# Pairing with a thioesterase's open strand

A protein's exposed strand poses a chemical problem: its backbone needs hydrogen-bond partners, while its side chains mix greasy and charged groups. Here the target is the Tol-pal system-associated acyl-CoA thioesterase from Parasutterella, and a 75-residue minibinder lies along its strand from V59 to Y67.

Target: MTEAYFDLPVRVYYEDTDCARVVYYANYLKFMERARTEWLRALGWSQEELYQRHRIVFVVAEAKVRYIRPAHLDDELIVRARISDCRRASFCFTQEILRAGEKLASGEIRCGVLNADTFRPTAMPEEMSAKFKELLIS

Starting binder: QFDFDDDDGYFTYRLIIEFEDDDGDFPVALVASITLTPDGGATVDIEVGGGASDEAKERALDIAEAAIEGVFRFR

This is the structural model for those sequences.
């Protein structure tokens, strides 16, 4: 069974690094978030449209991150995402940060679906839930 | 162990940070839990992992500080 991936290429810039040497470890979280955001966009959902039309926002409820090796200035990284679970008001990603096939970090990221006005859990749009479940099974 | 399908009204963000050690294992360096209440308040609980090296603990604290700041800045 072939699972769907989404890969986001990220070039490491000066702004990402401590003194132009290594990437600040906290920025790995930002790279992972960019990949999730771009995948949702590629699937047809912008977070601004979800906010304006559906009155929902996504938040990270839990992140488990394993750090293996540092990334360096001017590295070209691949930030990979898979959908690993889908529930009514949450969904989970497994992610990796790769440099030329070498794993630098991995993460398990649970995202919560919240009502933008009350900040309480709410269901994602039914069409979105169906798409996520298709990507799990693939 | 957050269960987001629960409608109890509190939101808890958890960050679990692990660094690869010399044996290829991933001892927990830090767990941060931030509970946001409906009135705009928050509690923060940070537990440093006893099995991780001092270097891993220091790096994990830096990561947690940055992540916590990002959570509060966007809310």
């Amino acid at each position: 069974m072939t699972e769907a991936y989404f890969d986001l290429p990220v070039r490491v810039y000066y702004e990402d690094t401590d003194c132009a040497r290594v990437v600040y470890y906290a920025n790995y979280l930002k790279f992972m978030e960019r990949a999730r955001t771009e995948w949702l966009r590629a699937l047809g959902w912008s977070q601004e449209e979800l906010y304006q039309r559906h009155r929902i926002v996504f938040v990270v409820a839990e992140a488990k991150v394993r750090y293996i090796r540092p990334a360096h200035l001017d590295d070209e990284l691949i930030v990979r995402a898979r959908i690993s679970d889908c529930r009514r008001a949450s969904f989970c990603f497994t992610q990796e940060i790769l440099r030329a096939g070498e794993k630098l970090a991995s993460g398990e990221i649970r995202c919560g679906v919240l009502n933008a006005d009350t900040f309480r859990p709410t269901a994602m749009p039914e069409e979105m839930s169906a798409k996520f479940k298709e990507l799990l099974i693939s | 162990q957050f269960d987001f399908d629960d409608d109890d009204g509190y939101f808890t963000y958890r960050l679990i940070i692990e660094f690869e050690d010399d044996d290829g294992d991933f001892p927990v360096a830090l767990v941060a839990s931030i509970t946001l209440t409906p009135d705009g308040g928050a509690t923060v609980d940070i537990e440093v992992g006893g099995g991780a090296s001092d270097e891993a603990k220091e790096r994990a604290l830096d990561i947690a500080e940055a992540a916590i700041e990002g959570v509060f800045r966007f809310r």

Every structure and verdict here is a computer prediction, not a laboratory measurement. Each round alters the parent, the best design so far. Swapped residues are the binder's, and the residues they touch are the target's.

## The strand and its flanks

Round 1. D7 grazes R120, T12 grazes A61, E20 meets Y67 and I68, and I63 meets Y25 and Y67. Is the D7N, T12P, E20L, I63V variant a stronger or weaker binder?

Prediction: Much weaker. V63 trades Y67 for A26, and N7 loses contact. Proline lacks a backbone hydrogen-bond donor and may disturb the binder's strand.

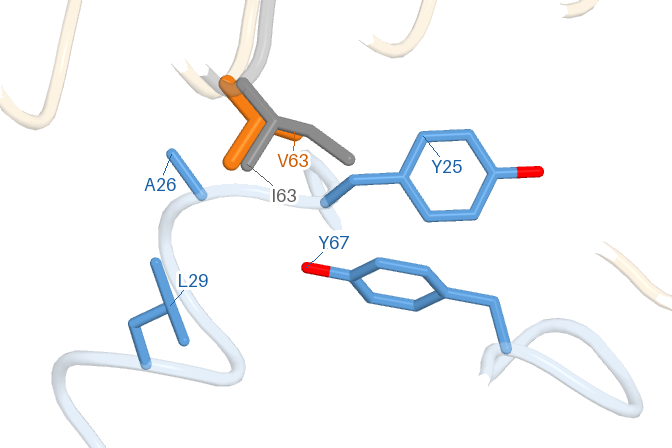
I63V beside Y25, A26, L29 and Y67, with the old side chain gray, the new orange and target residues blue. Each close-up shows one of several predicted models, with close polar atoms joined by dashes; some don't hold up in repeat predictions, and the text doesn't count them.

Round 2. F4 nestles among A61, A89, G112, L114 and P121, L15 touches A63, and E20 meets Y67 and I68. Are F4L, L15M and E20Q together better, worse or equivalent?

Prediction: Equivalent, so the parent stays. L4 keeps G112 and P121, M15 reaches L29, and Q20 preserves glutamate's contacts. Similar chemistry seems to suffice.

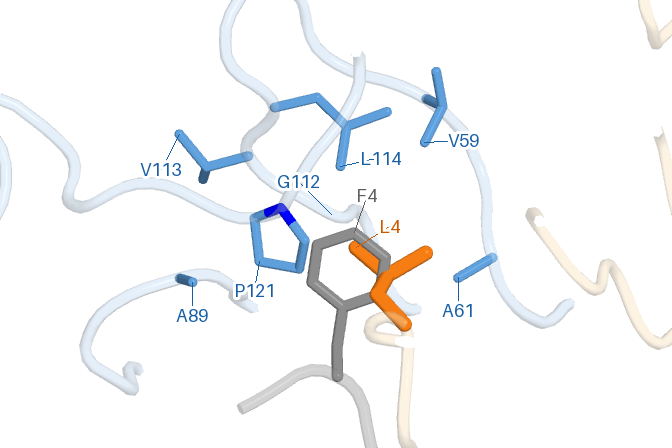
F4L near A61, G112, L114 and P121.

Round 3. F19 rests against Y25 and Y67, D7 grazes R120, and D3 and R75 have no steady partners. Do D3L, D7N, F19Y and R75Q favor or disfavor binding?

Prediction: They strongly disfavor it. Y19 keeps both tyrosines and L3 gains A61, so the contacts leave this unexplained.

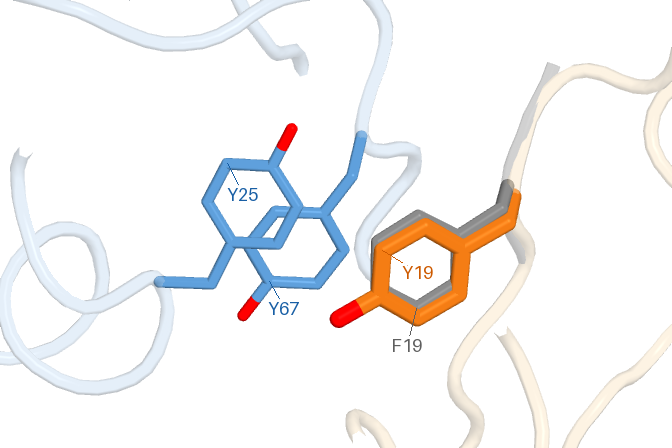
F19Y beside Y25 and Y67.

Round 4. E18 forms salt bridges with K64 and R66, F11 covers V59 and A61, R59 touches Y25, and D7 grazes R120. How does the D7T, F11L, E18Q, R59Q variant compare?

Prediction: It closely matches the parent, which stays. Q18 hydrogen-bonds to R66, L11 moves to L114, and binder D8 pairs with R120, perhaps offsetting the lost bridges.

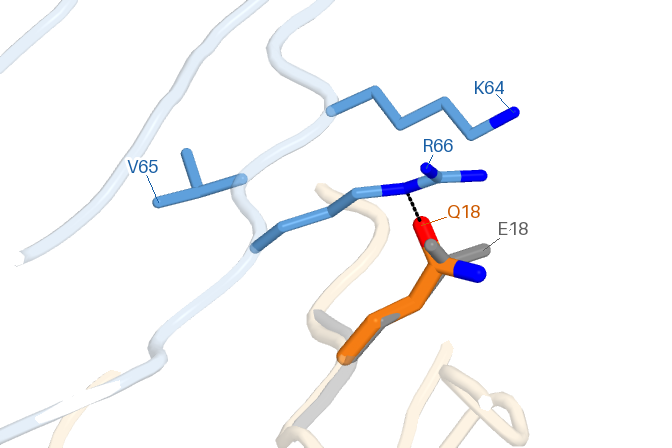
E18Q beside K64, V65 and R66.

Round 5. E20 meets Y67 and I68, R59 touches Y25, and P38 has no steady partner. What would E20S, P38Q and R59Y do to binding?

Prediction: It would probably weaken greatly. Y59 still touches Y25. S20 keeps the backbone bond to Y67 but loses I68, perhaps being too short.

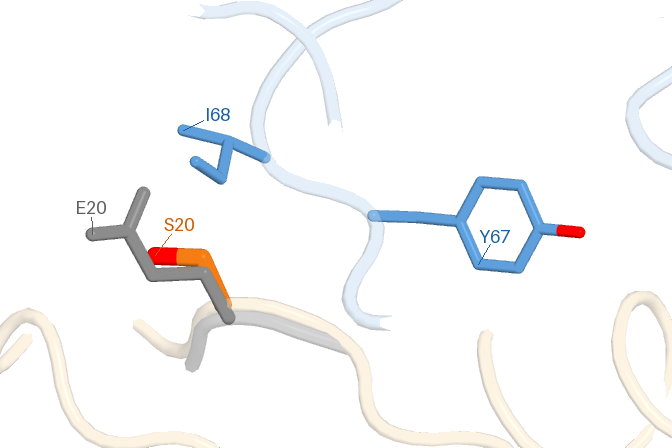
E20S beside Y67 and I68.

## The pairing strand and nearby loops

Round 6. F4 sits by L114 and P121, F11 covers V59 and A61, Y13 touches V60, and E18 bridges K64 and R66. Is the F4L, F11A, Y13H, E18N variant stronger or weaker?

Prediction: Much weaker, and the binder shifts. H13 bonds to V60's backbone, but L4 only grazes R120, A11 loses contact and N18 forms no salt bridge. Shrinking both phenylalanines probably removes too much greasy surface.

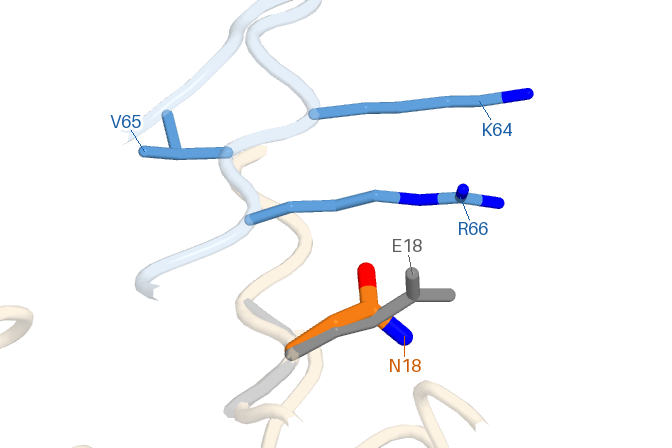
E18N beside K64, V65 and R66.

Round 7. F2 touches A61, I16 pairs with the backbone of A63 and V65, and I63 meets Y25 and Y67. Are F2Y, I16S and I63L better, worse or equivalent?

Prediction: Far worse. S16 keeps its pairing and L63 adds A26, but binder R14 loses its salt bridge to E62. Serine favors strands less than isoleucine, which may contribute.

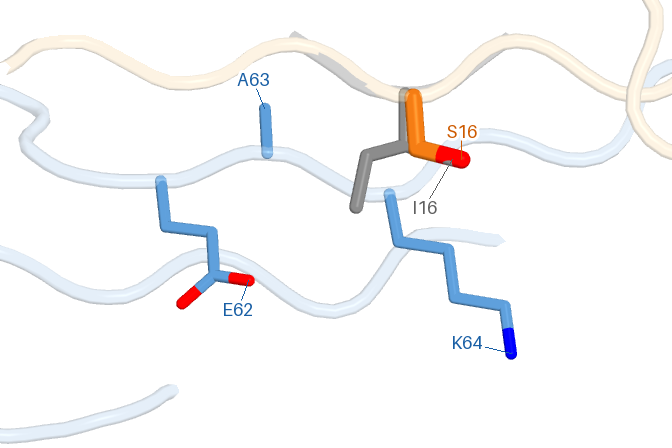
I16S beside E62, A63 and K64.

Round 8. D6 brushes P121, E20 meets Y67 and I68, and P38 has no steady partner. Do D6S, E20S and P38K favor or disfavor binding?

Prediction: They strongly disfavor it, and the binder cannot be placed reliably. Removing acids and adding lysine may suit this arginine-rich site poorly.

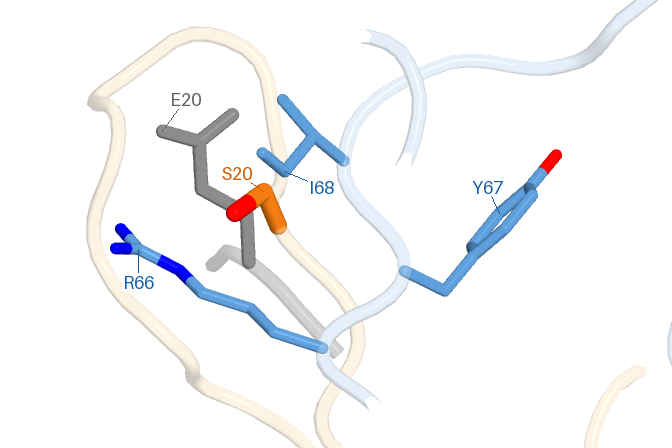
E20S near R66, Y67 and I68.

Round 9. Q1 has no steady partner, D6 brushes P121, and I17 rests against Y67. How does the Q1Y, D6E, I17T variant compare?

Prediction: It falls short of the parent. Y1 and E6 make only glancing contacts. T17 still meets Y67, but its hydroxyl may suit that ring less than isoleucine's hydrocarbon.

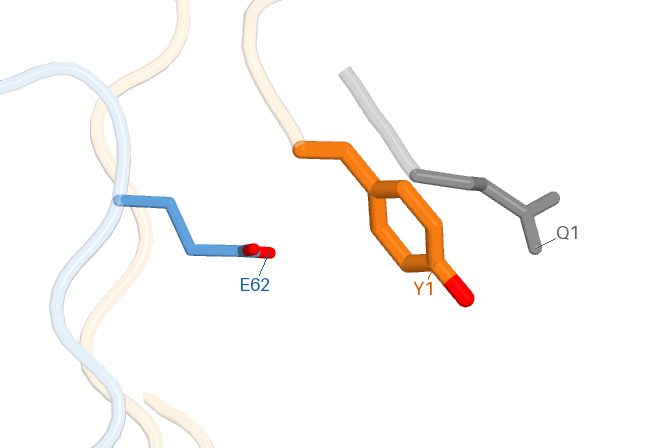
Q1Y near E62.

Round 10. E20 meets Y67 and I68, I63 meets Y25 and Y67, and D5 and G51 have no steady partners. Suppose D5E, E20I, G51D and I63V are introduced: what happens to binding?

Prediction: It would probably weaken sharply. No dependable arrangement emerges, so contacts cannot identify a cause.

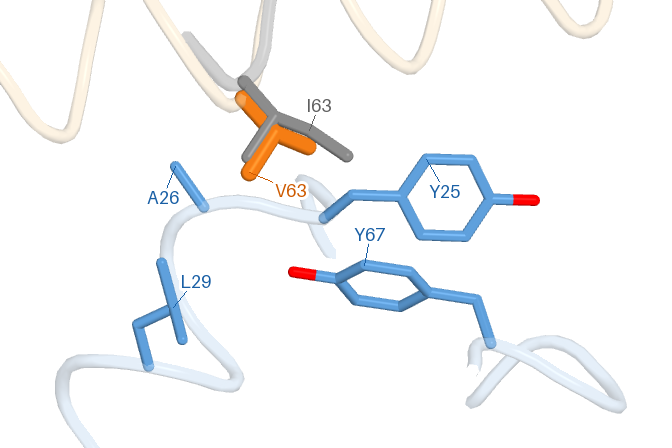
I63V near Y25, A26, L29 and Y67.

## Aromatic and charged positions along the strand

Round 11. F4 sits by L114 and P121, F11 covers V59 and A61, E18 bridges K64 and R66, and F19 meets Y25 and Y67. Is the F4L, F11L, E18N, F19M variant stronger or weaker?

Prediction: Much weaker, with its placement uncertain. Both leucines were tolerated in separate rounds, so the cost may lie in the other swaps or in accumulated losses.

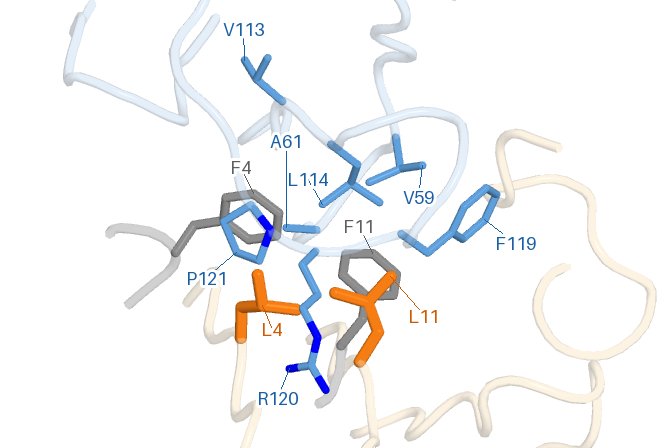
F4L and F11L near V59, A61, L114 and P121, with the variant overlaid on the parent's pose.

Round 12. F4 sits by L114 and P121, E18 bridges K64 and R66, and A67 brushes L29. Are F4V, E18W and A67M better, worse or equivalent?

Prediction: Far worse. V4 merely skims P121, and M67 adds little. W18 lies against K64 and R66 but cannot balance their charge, a likely cost.

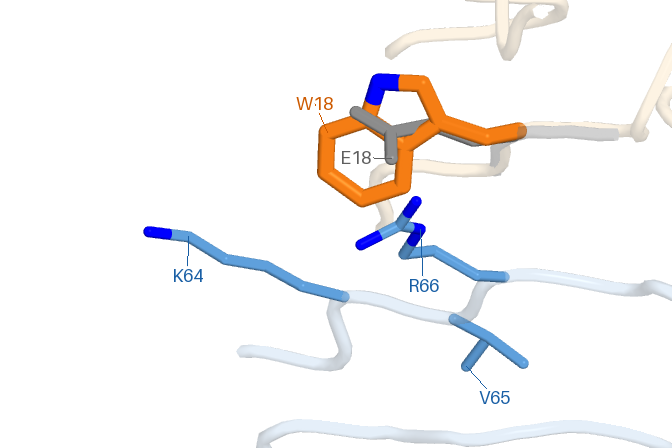
E18W beside K64, V65 and R66.

Round 13. Y13 touches V60, R14 bridges E62, F26 covers R66 and I68, and R75 has no steady partner. Do Y13F, R14W, F26R and R75E favor or disfavor binding?

Prediction: They strongly disfavor it. F13 adds A63, but W14 gives up the salt bridge and R26 brings positive charge close to R66, probably causing repulsion.

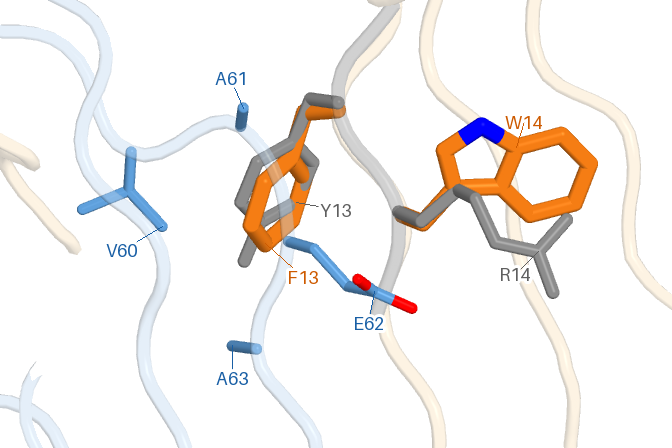
R14W and Y13F beside V60, A61, E62 and A63.

Round 14. E18 bridges K64 and R66, E20 touches I68, and F19 and I63 meet Y25 and Y67. How does the E18W, F19W, E20F, I63W variant compare?

Prediction: It falls far short, with no reliable placement. So many large rings may crowd this end of the strand while removing useful acids.

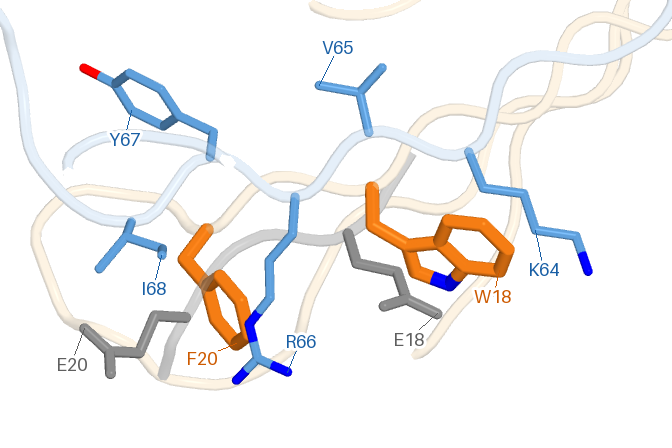
E18W and E20F near K64, R66, Y67 and I68.

## The terminal loops and helix

Round 15. F2 touches A61, Y13 touches V60, R59 touches Y25, and D5 has no steady partner. What would F2Y, D5E, Y13F and R59N do to binding?

Prediction: It would likely improve, and this becomes the parent. Y2 grazes R88, while F13 and N59 keep the same partners. Binder D3 now engages the target's R87–S90 stretch, which may help, but no single swap can take credit.

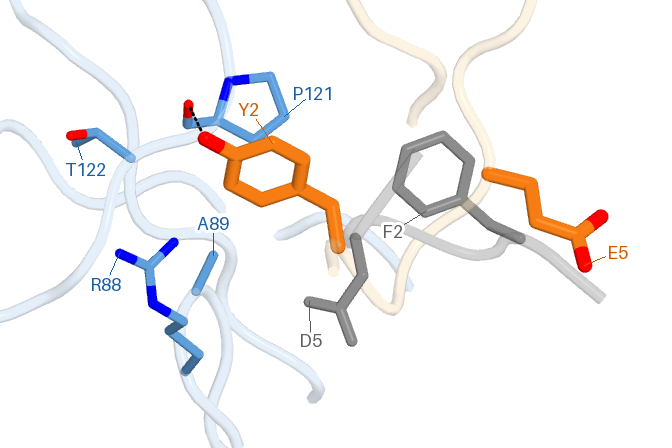
F2Y and D5E near R88, A89 and P121, with the old binder overlaid on the new pose.

Round 16. F13 touches V60, F26 covers R66 and I68, and I63 meets Y25, A26 and Y67. Is the F13Q, F26L, I63V variant stronger or weaker?

Prediction: Stronger, and it becomes the parent. Q13 hydrogen-bonds to V60's backbone, L26 keeps R66, and V63 reaches L29. Binder V71 gains L29, and binder F72 gains V60 and A63, suggesting a closer fit. I63V also appeared in losing rounds, so context probably matters.

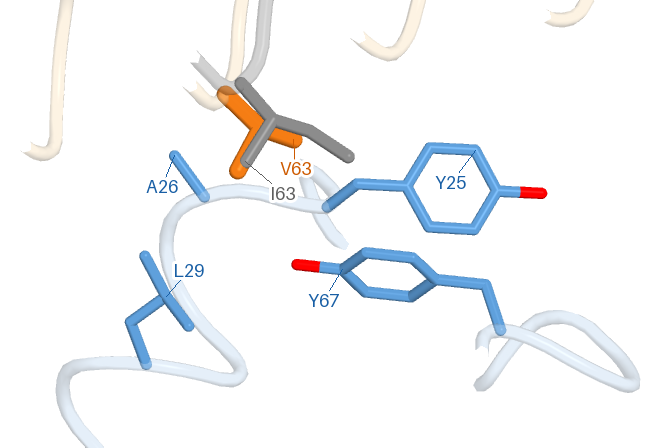
I63V beside Y25, A26, L29 and Y67.

Round 17. D3 hydrogen-bonds to R88, A89 and S90, F72 covers V60 and A63, F74 covers V59, L114 and F119, and R75 touches F119. Are D3E, F72L, F74E and R75F better, worse or equivalent?

Prediction: Worse. E3 trades those bonds for a salt bridge with R87, L72 loses A63, and F75 only brushes V59. E74 loses contact, probably because charge suits that greasy patch badly.

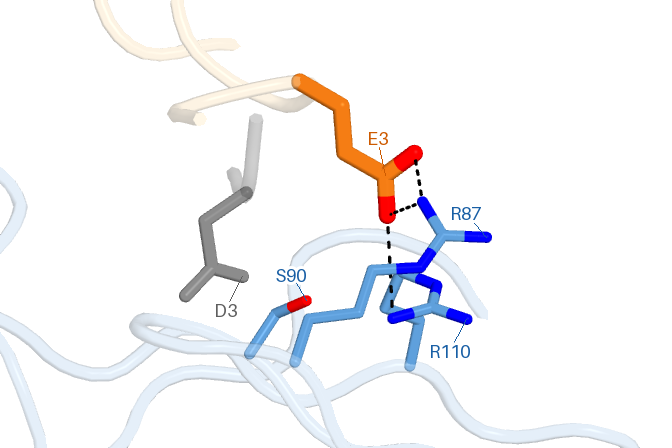
D3E near R87, S90 and R110, with the old binder overlaid on the new pose.

Round 18. D3 bonds to R88, A89 and S90, F11 touches V59, R14 lies against E62, and F19 meets Y25 and Y67. Do D3A, F11M, R14H and F19Y favor or disfavor binding?

Prediction: They strongly disfavor it. M11 moves to L114, while H14 and Y19 keep their partners. A3 loses all of aspartate's bonds, a plausible cause.

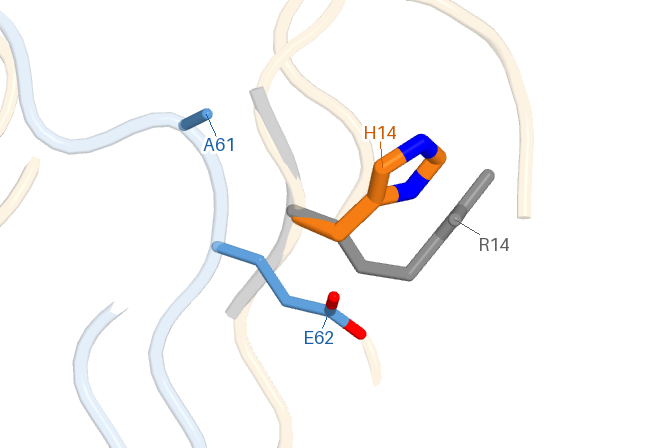
R14H beside A61 and E62.

Round 19. F4 sits by L114 and P121, L15 touches A63, E18 bridges K64 and R66, and V63 meets Y25, L29 and Y67. How does the F4V, L15W, E18Y, V63Q variant compare?

Prediction: It falls far short. W15 adds L29 and V60, and Q63 bonds to Y25's backbone. These gains seem unable to repay the lost salt bridges and thinner packing at positions 4 and 63.

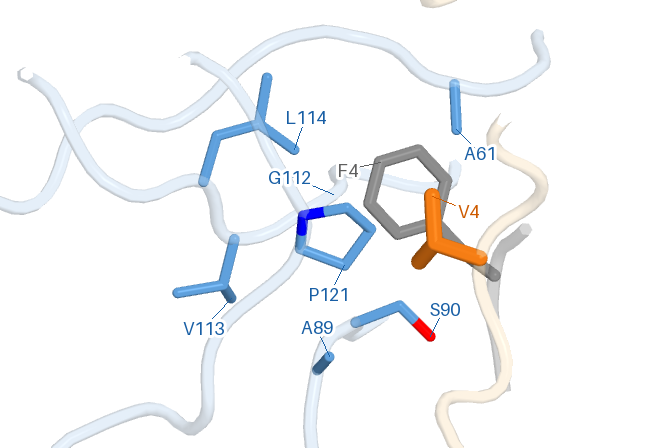
F4V near A61, A89, L114 and P121.

## What this target wants

The best design carries the swaps from rounds 15 and 16. It is predicted to bind far better than the start, with a confidently modelled interface.

Final binder: QYDFEDDDGYFTQRLIIEFEDDDGDLPVALVASITLTPDGGATVDIEVGGGASDEAKENALDVAEAAIEGVFRFR

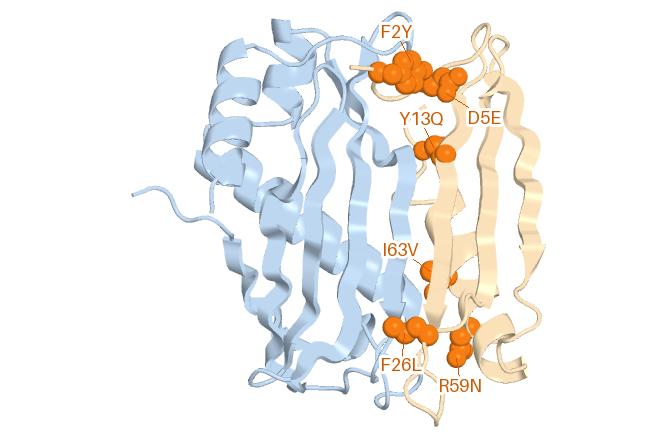
The final complex, with the target pale blue, the binder pale orange and changed side chains as orange spheres.

Because swaps came in groups, advice on single positions is inference. The predictions favor an intact strand, with binder residues 14, 16, 18 and 20 pairing with the target's backbone from A61 to Y67.

They also favor greasy side chains on either flank. Binder F4, F11 and F74 cover the patch around target V59, L114 and P121, and binder L15 and F72 meet target A63. Binder I17, F19 and V63 rest against target Y67, the last two also against Y25. Leucine can be tolerated at 4 or 11.

Among polar binder residues, they favor D3 at the target's R88–S90 turn, D6 by R120, Q13 by V60's backbone and R14 by E62. Positions 18 and 20 suit glutamate, with glutamine tolerated.

They argue against proline in the strand, very small side chains at 4 or 11, large rings at 18 or 20, positive charge near target R66, and an acid at 74.